Nanobody substitutions against an XRE family transcriptional regulator

The target is an XRE family transcriptional regulator: MPYSQDIIDKIGETPKSLGNQLGRWAIYHDFSVVRIAKALGVTRQTVYNWFLGKDIFPAYRDRAEWMLKILQSSHNAEDAWRKVCKDLNLEP

The starting nanobody, numbered sequentially along its chain: EVQLVESGGGVVQPGGSLRLSCVASRIISSLGFMAWYRQTPGNQRDWLATIIDEDDTAYADSVKGRFTVSRDNAKNTVYLQMNSLRPEDTALYYCRDSYDRYWGQGTLVTVSS

Predicted structure:
Amino acid sequence: MPYSQDIIDKIGETPKSLGNQLGRWAIYHDFSVVRIAKALGVTRQTVYNWFLGKDIFPAYRDRAEWMLKILQSSHNAEDAWRKVCKDLNLEP
Amino acid sequence: EVQLVESGGGVVQPGGSLRLSCVASRIISSLGFMAWYRQTPGNQRDWLATIIDEDDTAYADSVKGRFTVSRDNAKNTVYLQMNSLRPEDTALYYCRDSYDRYWGQGTLVTVSS
């Protein structure tokens, strides 16, 4: 499901941070918040808050960085999800 | 609707450099994603690099460290600086507006000894 134009605009207006960068790349791939939340073990609301500039607790920074690297190295959403599932030993 | 025009292709020796340009017909939105691809005959287009803003970039492993994508928003232009070129870099190079999914017509790069 594509991100709404309202969310796209809000993320584009937010100062750059790890969480905001994650949001920009998620939009680029149309990679869902649901998949990010599942992979990182957090709520969808937590992921949206990160996209909009809320600080990422230290315990989650490595996970967020890992997810960002996957999104940046992937061709599309399904390629990214395949890599996430491989790294986490999840069924696709 | 955005129209994209690639230029800067040519013939170079291995180890040489080229800078490709992609000019957009309209100012792209604040999240206007631009990407570079290349294609050899009989193959699908391969992703090379993406730029979201001036310093938010990513590269395919095959070109990381050799190619650099950049943008000049005042000129509505995205660049691909290609260094340390190899014969396997010979291809038709395209830019793409990922948000609107527009493609340019391509510019040919030939790397031959």

All structures and binding changes here come from a model's prediction of each variant's interface, not from measurement.

1. Problem: Where does the Asp53Lys and Ala58Pro variant land relative to the starting design? Solution: Below it in predicted binding. These CDR2 substitutions reverse a charge and restrict the backbone. Neither design is placed reliably on the target, so contacts cannot explain the difference. The starting design remains the incumbent, the best so far and the base for the next step.

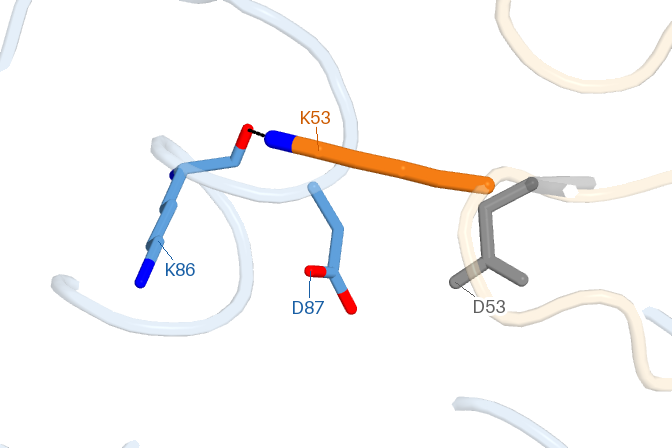
Asp53Lys near target Lys86 and Asp87, with the old side chain in gray, the new one in orange and target residues in blue. These views use one predicted model apiece and draw its polar contacts as dashes; some don't hold up in repeat predictions, and the text doesn't count them.

2. Problem: Do Asp56Trp and Thr57Ile compromise recognition of the target? Solution: Yes, predicted recognition is compromised. Two small polar CDR2 residues become larger and more hydrophobic. The binding mode is uncertain before and after, so the added bulk has no identifiable partner, and the pair is dropped.

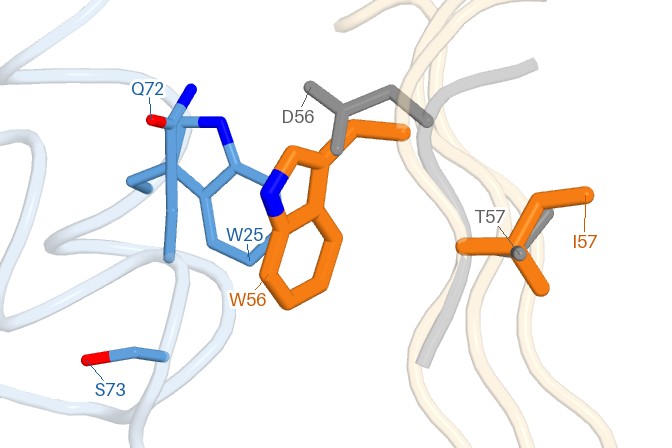
Asp56Trp and Thr57Ile with target Trp25, Gln72 and Ser73.

3. Problem: What is the expected binding outcome of Ile52Trp? Solution: Probably diminished binding. A broad indole ring replaces a branched aliphatic side chain in CDR2. There is still no trustworthy placement from which to read a cause, and Ile52 stays.

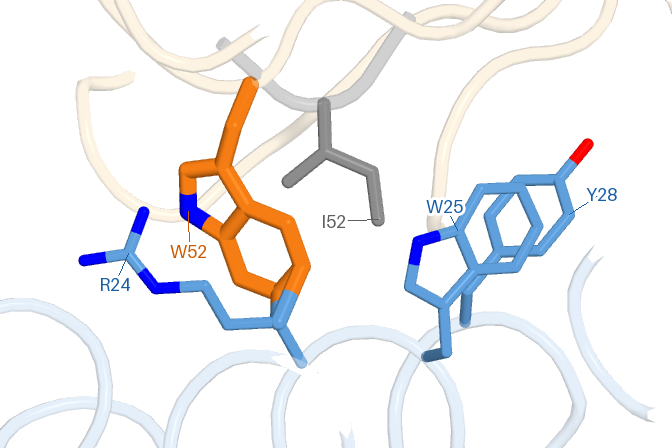
Ile52Trp with target Arg24, Trp25 and Tyr28.

4. Problem: What consequence do Phe33Tyr and Thr57His have for binding? Solution: Binding is predicted to weaken. The ring at CDR1 position 33 gains a hydroxyl, and CDR2 position 57 gains an imidazole. The nanobody's position remains too uncertain to assign contacts, and neither substitution is kept.

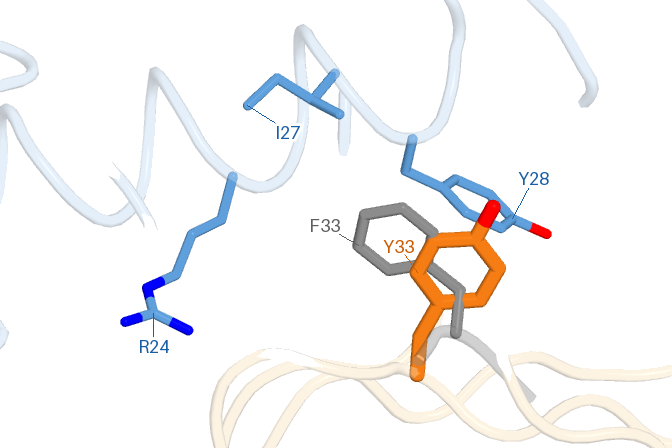
Phe33Tyr with target Arg24, Ile27 and Tyr28.

5. Problem: Where does the Phe33Ile and Ala58Gly variant land relative to the incumbent? Solution: Above it in predicted binding. The nanobody now takes up a well-defined position, with Ile33 in CDR1 resting against target Tyr28 and Gly58 in CDR2 grazing target Trp25 and Gln72. Isoleucine may leave room for the target's ring that phenylalanine and tyrosine do not, while glycine may let CDR2 adjust its backbone. Their effects cannot be separated, and both enter the new incumbent.

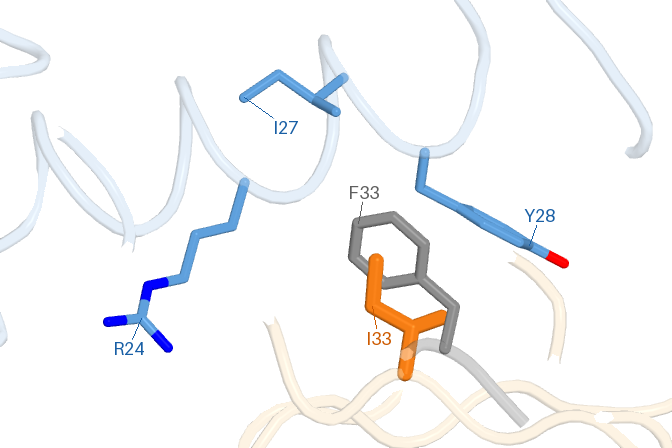
Phe33Ile with target Arg24, Ile27 and Tyr28.

6. Problem: Do Ser30Met and Leu31Val compromise recognition of the target? Solution: Yes, recognition suffers in the model. In the incumbent's CDR1, Ser30 brushes target Asp9 and Leu31 lies against target Ile8 and Ile27. Neither replacement holds a consistent contact, and binder Asp53 also loses its salt bridge to target Arg24. Valine may be too short to reach the hydrophobic patch, though methionine could share the blame. The incumbent stands.

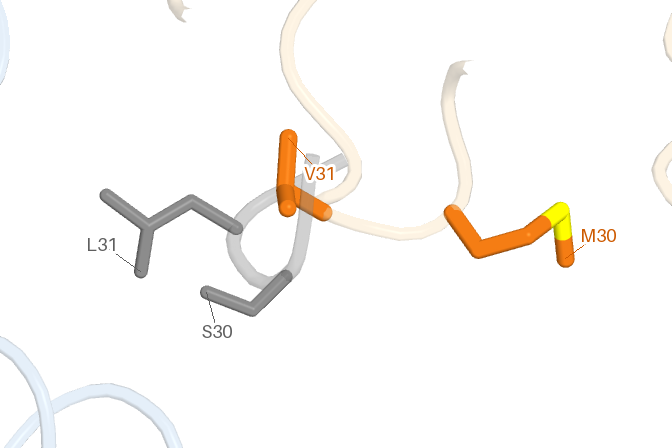
Ser30Met and Leu31Val, with no target residue close enough to draw.

7. Problem: What is the expected binding outcome of Gly32Arg? Solution: Probably improved binding. Neither glycine nor arginine at this CDR1 position makes a lasting contact with the target, so the contacts do not explain the gain. One possibility is that replacing a flexible glycine steadies the loop between binder Leu31 and Ile33. Arg32 is carried forward.

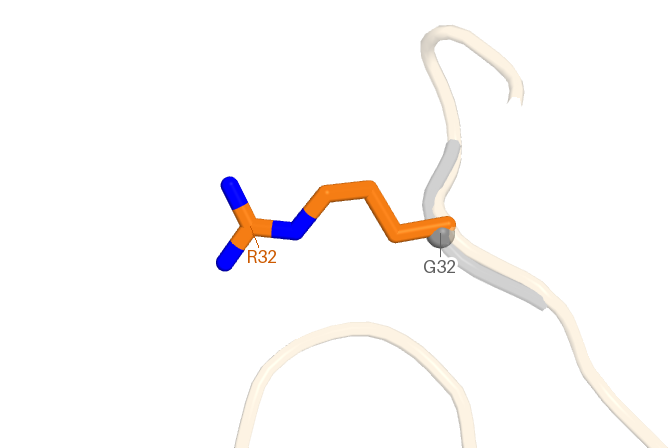
Gly32Arg, with no target residue near enough to show.

8. Problem: What consequence do Thr50Leu and Asp53Ala have for binding? Solution: Predicted binding becomes much weaker. In the incumbent's CDR2, Thr50 nestles against target Trp25 and Tyr28 and hydrogen-bonds to that tyrosine, while Asp53 forms a salt bridge with target Arg24. The variant can no longer be placed reliably. Leucine has no hydroxyl and alanine no charge, so losing either polar interaction could be responsible. Both substitutions are discarded.

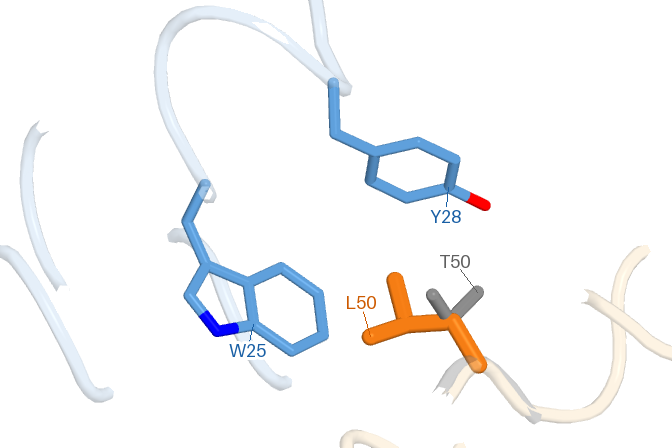
Thr50Leu with target Trp25 and Tyr28.

9. Problem: Where does the Thr50Glu and Thr57Asn variant land relative to the incumbent? Solution: Far below it in predicted binding. The model again loses a clear binding mode. In the incumbent's CDR2, Thr57 only skims target Trp25 and Gln72, whereas Thr50 fits closely against target Trp25 and Tyr28. A longer, charged glutamate plausibly suits that aromatic surface poorly, although Asn57 may contribute too. Both threonines stay.

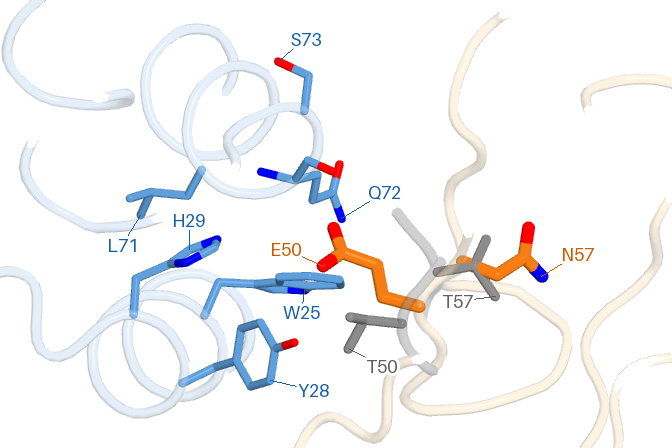
Thr50Glu and Thr57Asn with target residues including Trp25, Tyr28 and Gln72.

10. Problem: Do Ala35Gly and Asp55Glu compromise recognition of the target? Solution: Yes, computed recognition declines. CDR1 position 35 loses its methyl group and its light contact with target Tyr28. In CDR2, Glu55 fails to keep the salt bridge that Asp55 makes with target Lys16, suggesting that side-chain length matters as well as charge. Binder Tyr37 gains a hydrogen bond to target Tyr28, but this apparently does not compensate, and the incumbent holds.

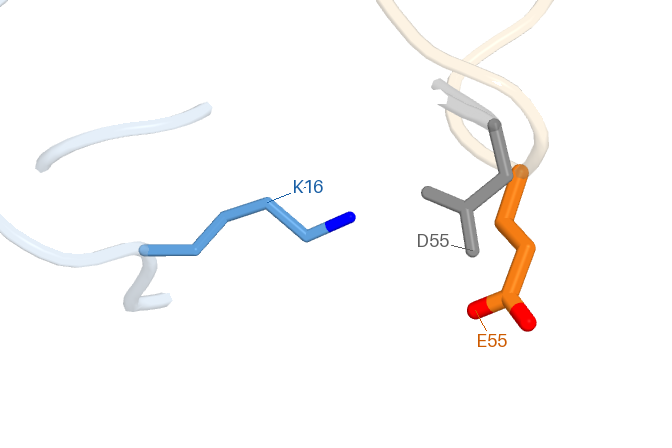
Asp55Glu with target Lys16.

11. Problem: What is the expected binding outcome of Asp56Gln and Thr57Lys? Solution: Probably greatly diminished binding. Asp56 in CDR2 hydrogen-bonds to target Gln21, Trp25 and Gln72 and sits against the tryptophan, while its neighbor Thr57 makes only glancing contact. The variant has no dependable placement. Glutamine is longer and neutral, which may disrupt the hydrogen-bond network, and lysine pushes the loop's charge further toward positive. Neither is kept.

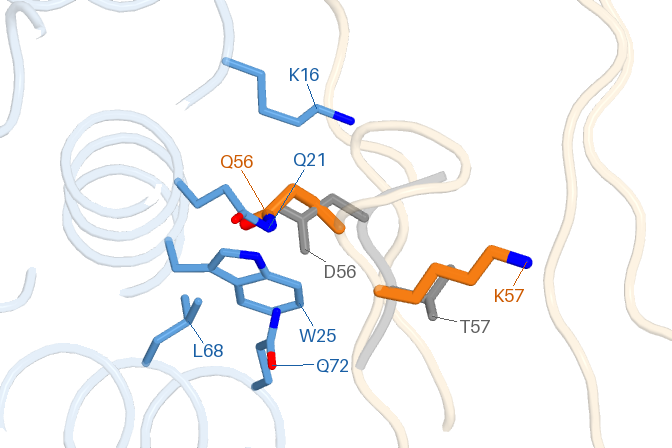
Asp56Gln and Thr57Lys with target residues including Lys16, Gln21, Trp25 and Gln72.

12. Problem: What consequence do Leu31Ile and Asp100Thr have for binding? Solution: Binding is predicted to strengthen. In CDR1, Leu31 contacts target Ile8 and Ile27, whereas Ile31 keeps target Ile8 and meets Gly12 and Arg24. CDR3 position 100 has no persistent contact in either form, and binder Trp47 loses a hydrogen bond to target Tyr28. Isoleucine's branching may fit these helices better, but an indirect benefit from removing the CDR3 charge is also possible. Both substitutions join the incumbent.

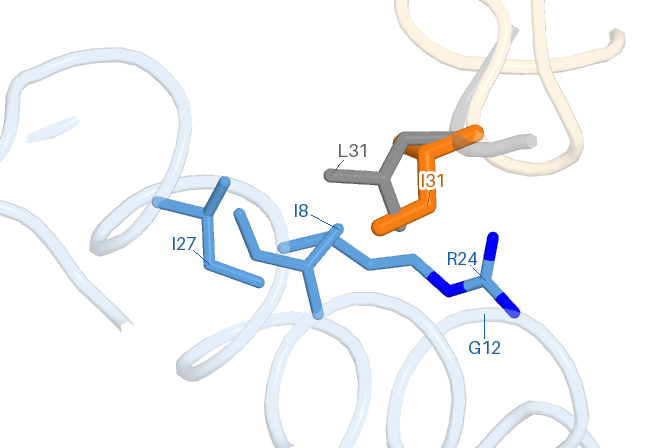
Leu31Ile with target Ile8, Gly12, Arg24 and Ile27.

13. Problem: Where does the Glu54Asp and Arg101Lys variant land relative to the incumbent? Solution: On par with it in predicted binding. Each substitution preserves charge, and neither CDR2 position 54 nor CDR3 position 101 consistently engages the target before or after. That probably accounts for the lack of effect, and the incumbent is retained.

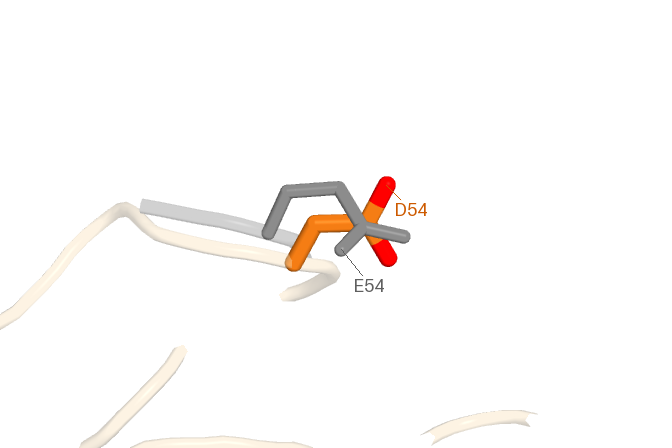
Glu54Asp, with no target residue close enough to draw.

14. Problem: Does Ser98Gly compromise recognition of the target? Solution: No, predicted recognition is essentially unaffected. This CDR3 position grazes target Tyr28 as either serine or glycine, so the hydroxyl seems dispensable. Binder Tyr99 picks up a hydrogen bond to target Gln5 without an evident net benefit. The incumbent stays as it is.

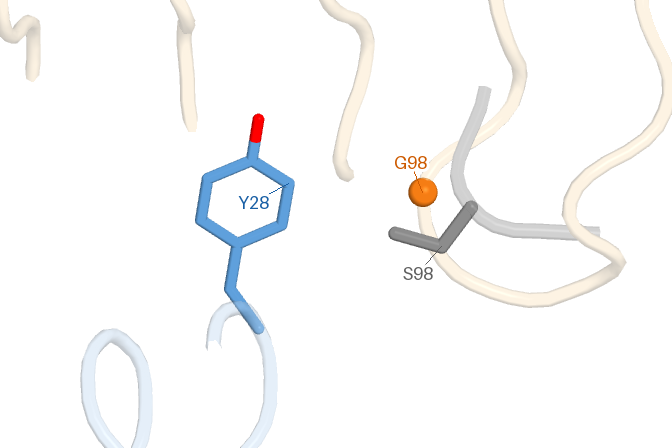
Ser98Gly with target Tyr28.

15. Problem: What is the expected binding outcome of Ser98Gly together with Tyr99Ile? Solution: Probably improved binding. Position 98 still grazes target Tyr28, and Ile99 lightly meets target Ile8 and Ile27, where Tyr99 has no stable contact. CDR1 also gains packing: binder Ser30 against target Gly12, binder Ile31 against target Ile11, and binder Ala35 against target Tyr28. Because Ser98Gly alone is neutral, the gain points to Tyr99Ile, at least alongside glycine. A smaller aliphatic residue may let the neighboring loop settle closer. Both substitutions are carried forward.

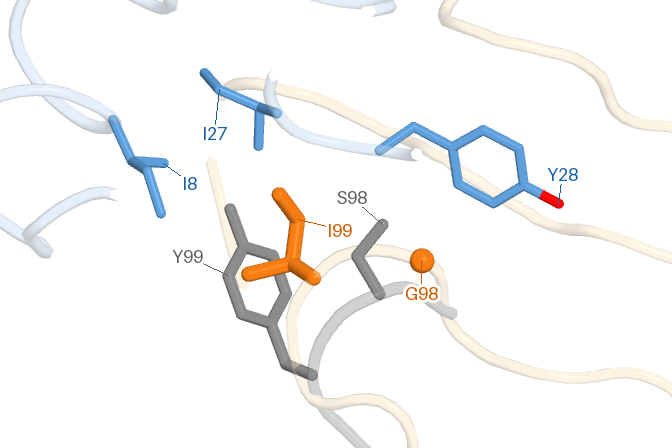
Ser98Gly and Tyr99Ile with target Ile8, Ile27 and Tyr28.

16. Problem: What consequence do Ile28Thr and Met34Thr have for binding? Solution: Modelled binding becomes stronger. Neither CDR1 position holds a contact with the target, before or after becoming threonine. Elsewhere, binder Asp53 gains packing against target Lys16, while binder Ile31 loses target Ile11 and binder Tyr37 loses a hydrogen bond to target Tyr28. These mixed changes do not clearly explain the gain, which may come from altered loop shape. The variant becomes the incumbent.

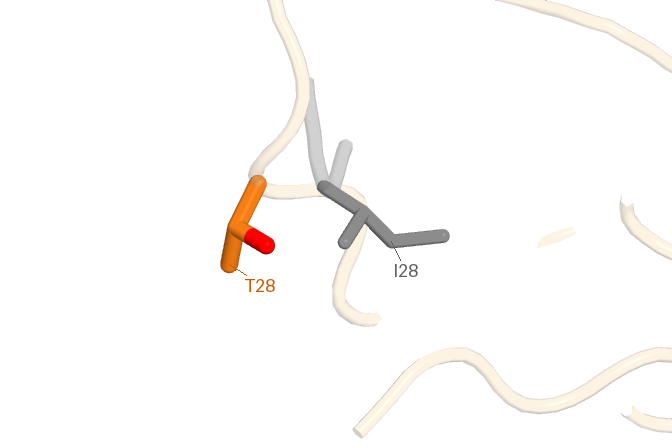
Ile28Thr, with no target residue near enough to show.

17. Problem: Where does the Thr50Val and Asp56Trp variant land relative to the incumbent? Solution: Far below it in predicted binding. In CDR2, Val50 preserves threonine's packing against target Trp25 and Tyr28 but loses the hydrogen bond to the tyrosine. Trp56 spreads across target Lys16, Gln21, Arg24 and Trp25, giving up aspartate's hydrogen bonds to target Gln21, Trp25 and Gln72. Binder Ile31 gains contact with target Ile8, and binder Glu54 forms a salt bridge with target Lys16. The likely lesson is that these additions cannot replace the lost hydrogen bonds, though the cost cannot be divided between the two positions. The pair is rejected.

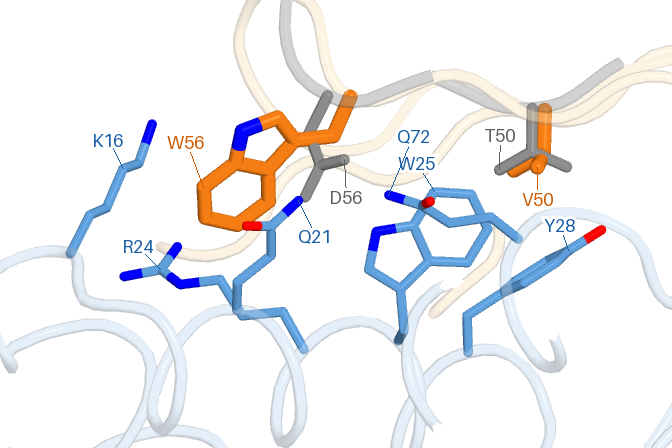
Thr50Val and Asp56Trp with target Lys16, Gln21, Arg24, Trp25, Tyr28 and Gln72.

18. Problem: Do Glu54His and Ile99Trp compromise recognition of the target? Solution: Yes, recognition is predicted to suffer. His54 in CDR2 loses glutamate's faint contact with target Lys16, while Trp99 in CDR3 presses more fully against target Ile8 and Ile27 than isoleucine does. Binder Ile52 gains contact with target Tyr28, and binder Asp55 gains a salt bridge to target Lys16. However, binder Ser30, Ala35 and Asp53 lose their packing against target Gly12, Tyr28 and Lys16, respectively. As with tyrosine, a large ring at position 99 may keep CDR1 from settling, though His54 could also matter. The incumbent stands.

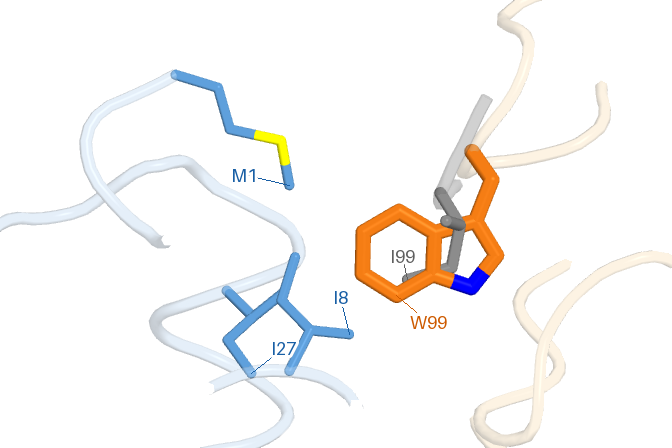
Ile99Trp with target Met1, Ile8 and Ile27.

The best design overall is the incumbent from step 16: EVQLVESGGGVVQPGGSLRLSCVASRITSSIRITAWYRQTPGNQRDWLATIIDEDDTGYADSVKGRFTVSRDNAKNTVYLQMNSLRPEDTALYYCRDGITRYWGQGTLVTVSS

It carries Ile28Thr, Leu31Ile, Gly32Arg, Phe33Ile, Met34Thr, Ala58Gly, Ser98Gly, Tyr99Ile and Asp100Thr. Its predicted binding is far better than that of the starting nanobody, and its interface is modelled with confidence.

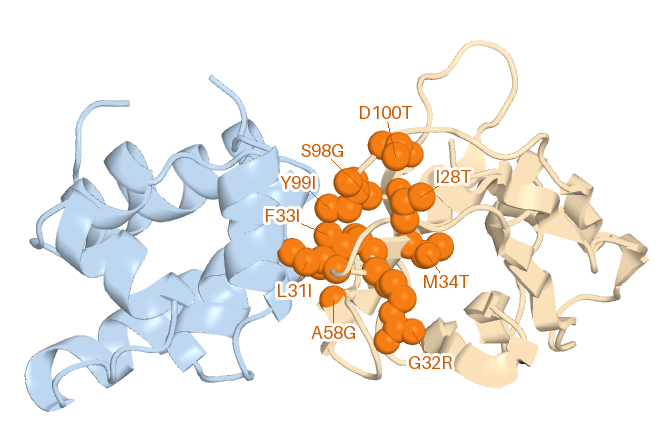
The final complex, with the target in pale blue, the binder in pale orange and side chains that differ from the start as orange spheres.

The predictions favor a binder that surrounds target Arg24, Trp25 and Tyr28 with compact side chains. In CDR1, Ile33 and Ala35 lie against target Tyr28, Ile31 covers target Gly12 and Arg24, and Ser30 also meets that glycine. In CDR2, Ile52 rests on target Arg24 and Trp25. Around this core, framework Trp47 hydrogen-bonds to target Tyr28 in the final model and lies along target Ser73, Ser74 and His75. Binder Tyr59 pairs backbone to backbone with target Gln72, and binder Arg101 hydrogen-bonds to the backbone of target Ile27 and Tyr28.

They also favor short polar residues in CDR2: Thr50 for both packing and a hydrogen bond at target Tyr28, Asp53 for salt bridges to target Lys16 and Arg24, and Asp56 for hydrogen bonds to target Gln21, Trp25 and Gln72. Every large predicted loss involves replacing Thr50 or Asp56, although always alongside another substitution. On this evidence, the changes to avoid are trading those polar contacts for hydrophobic bulk and, more tentatively, shortening the side chain at binder position 31 or placing aromatic rings at positions 33, 52 and 99, where designs with isoleucine fare better.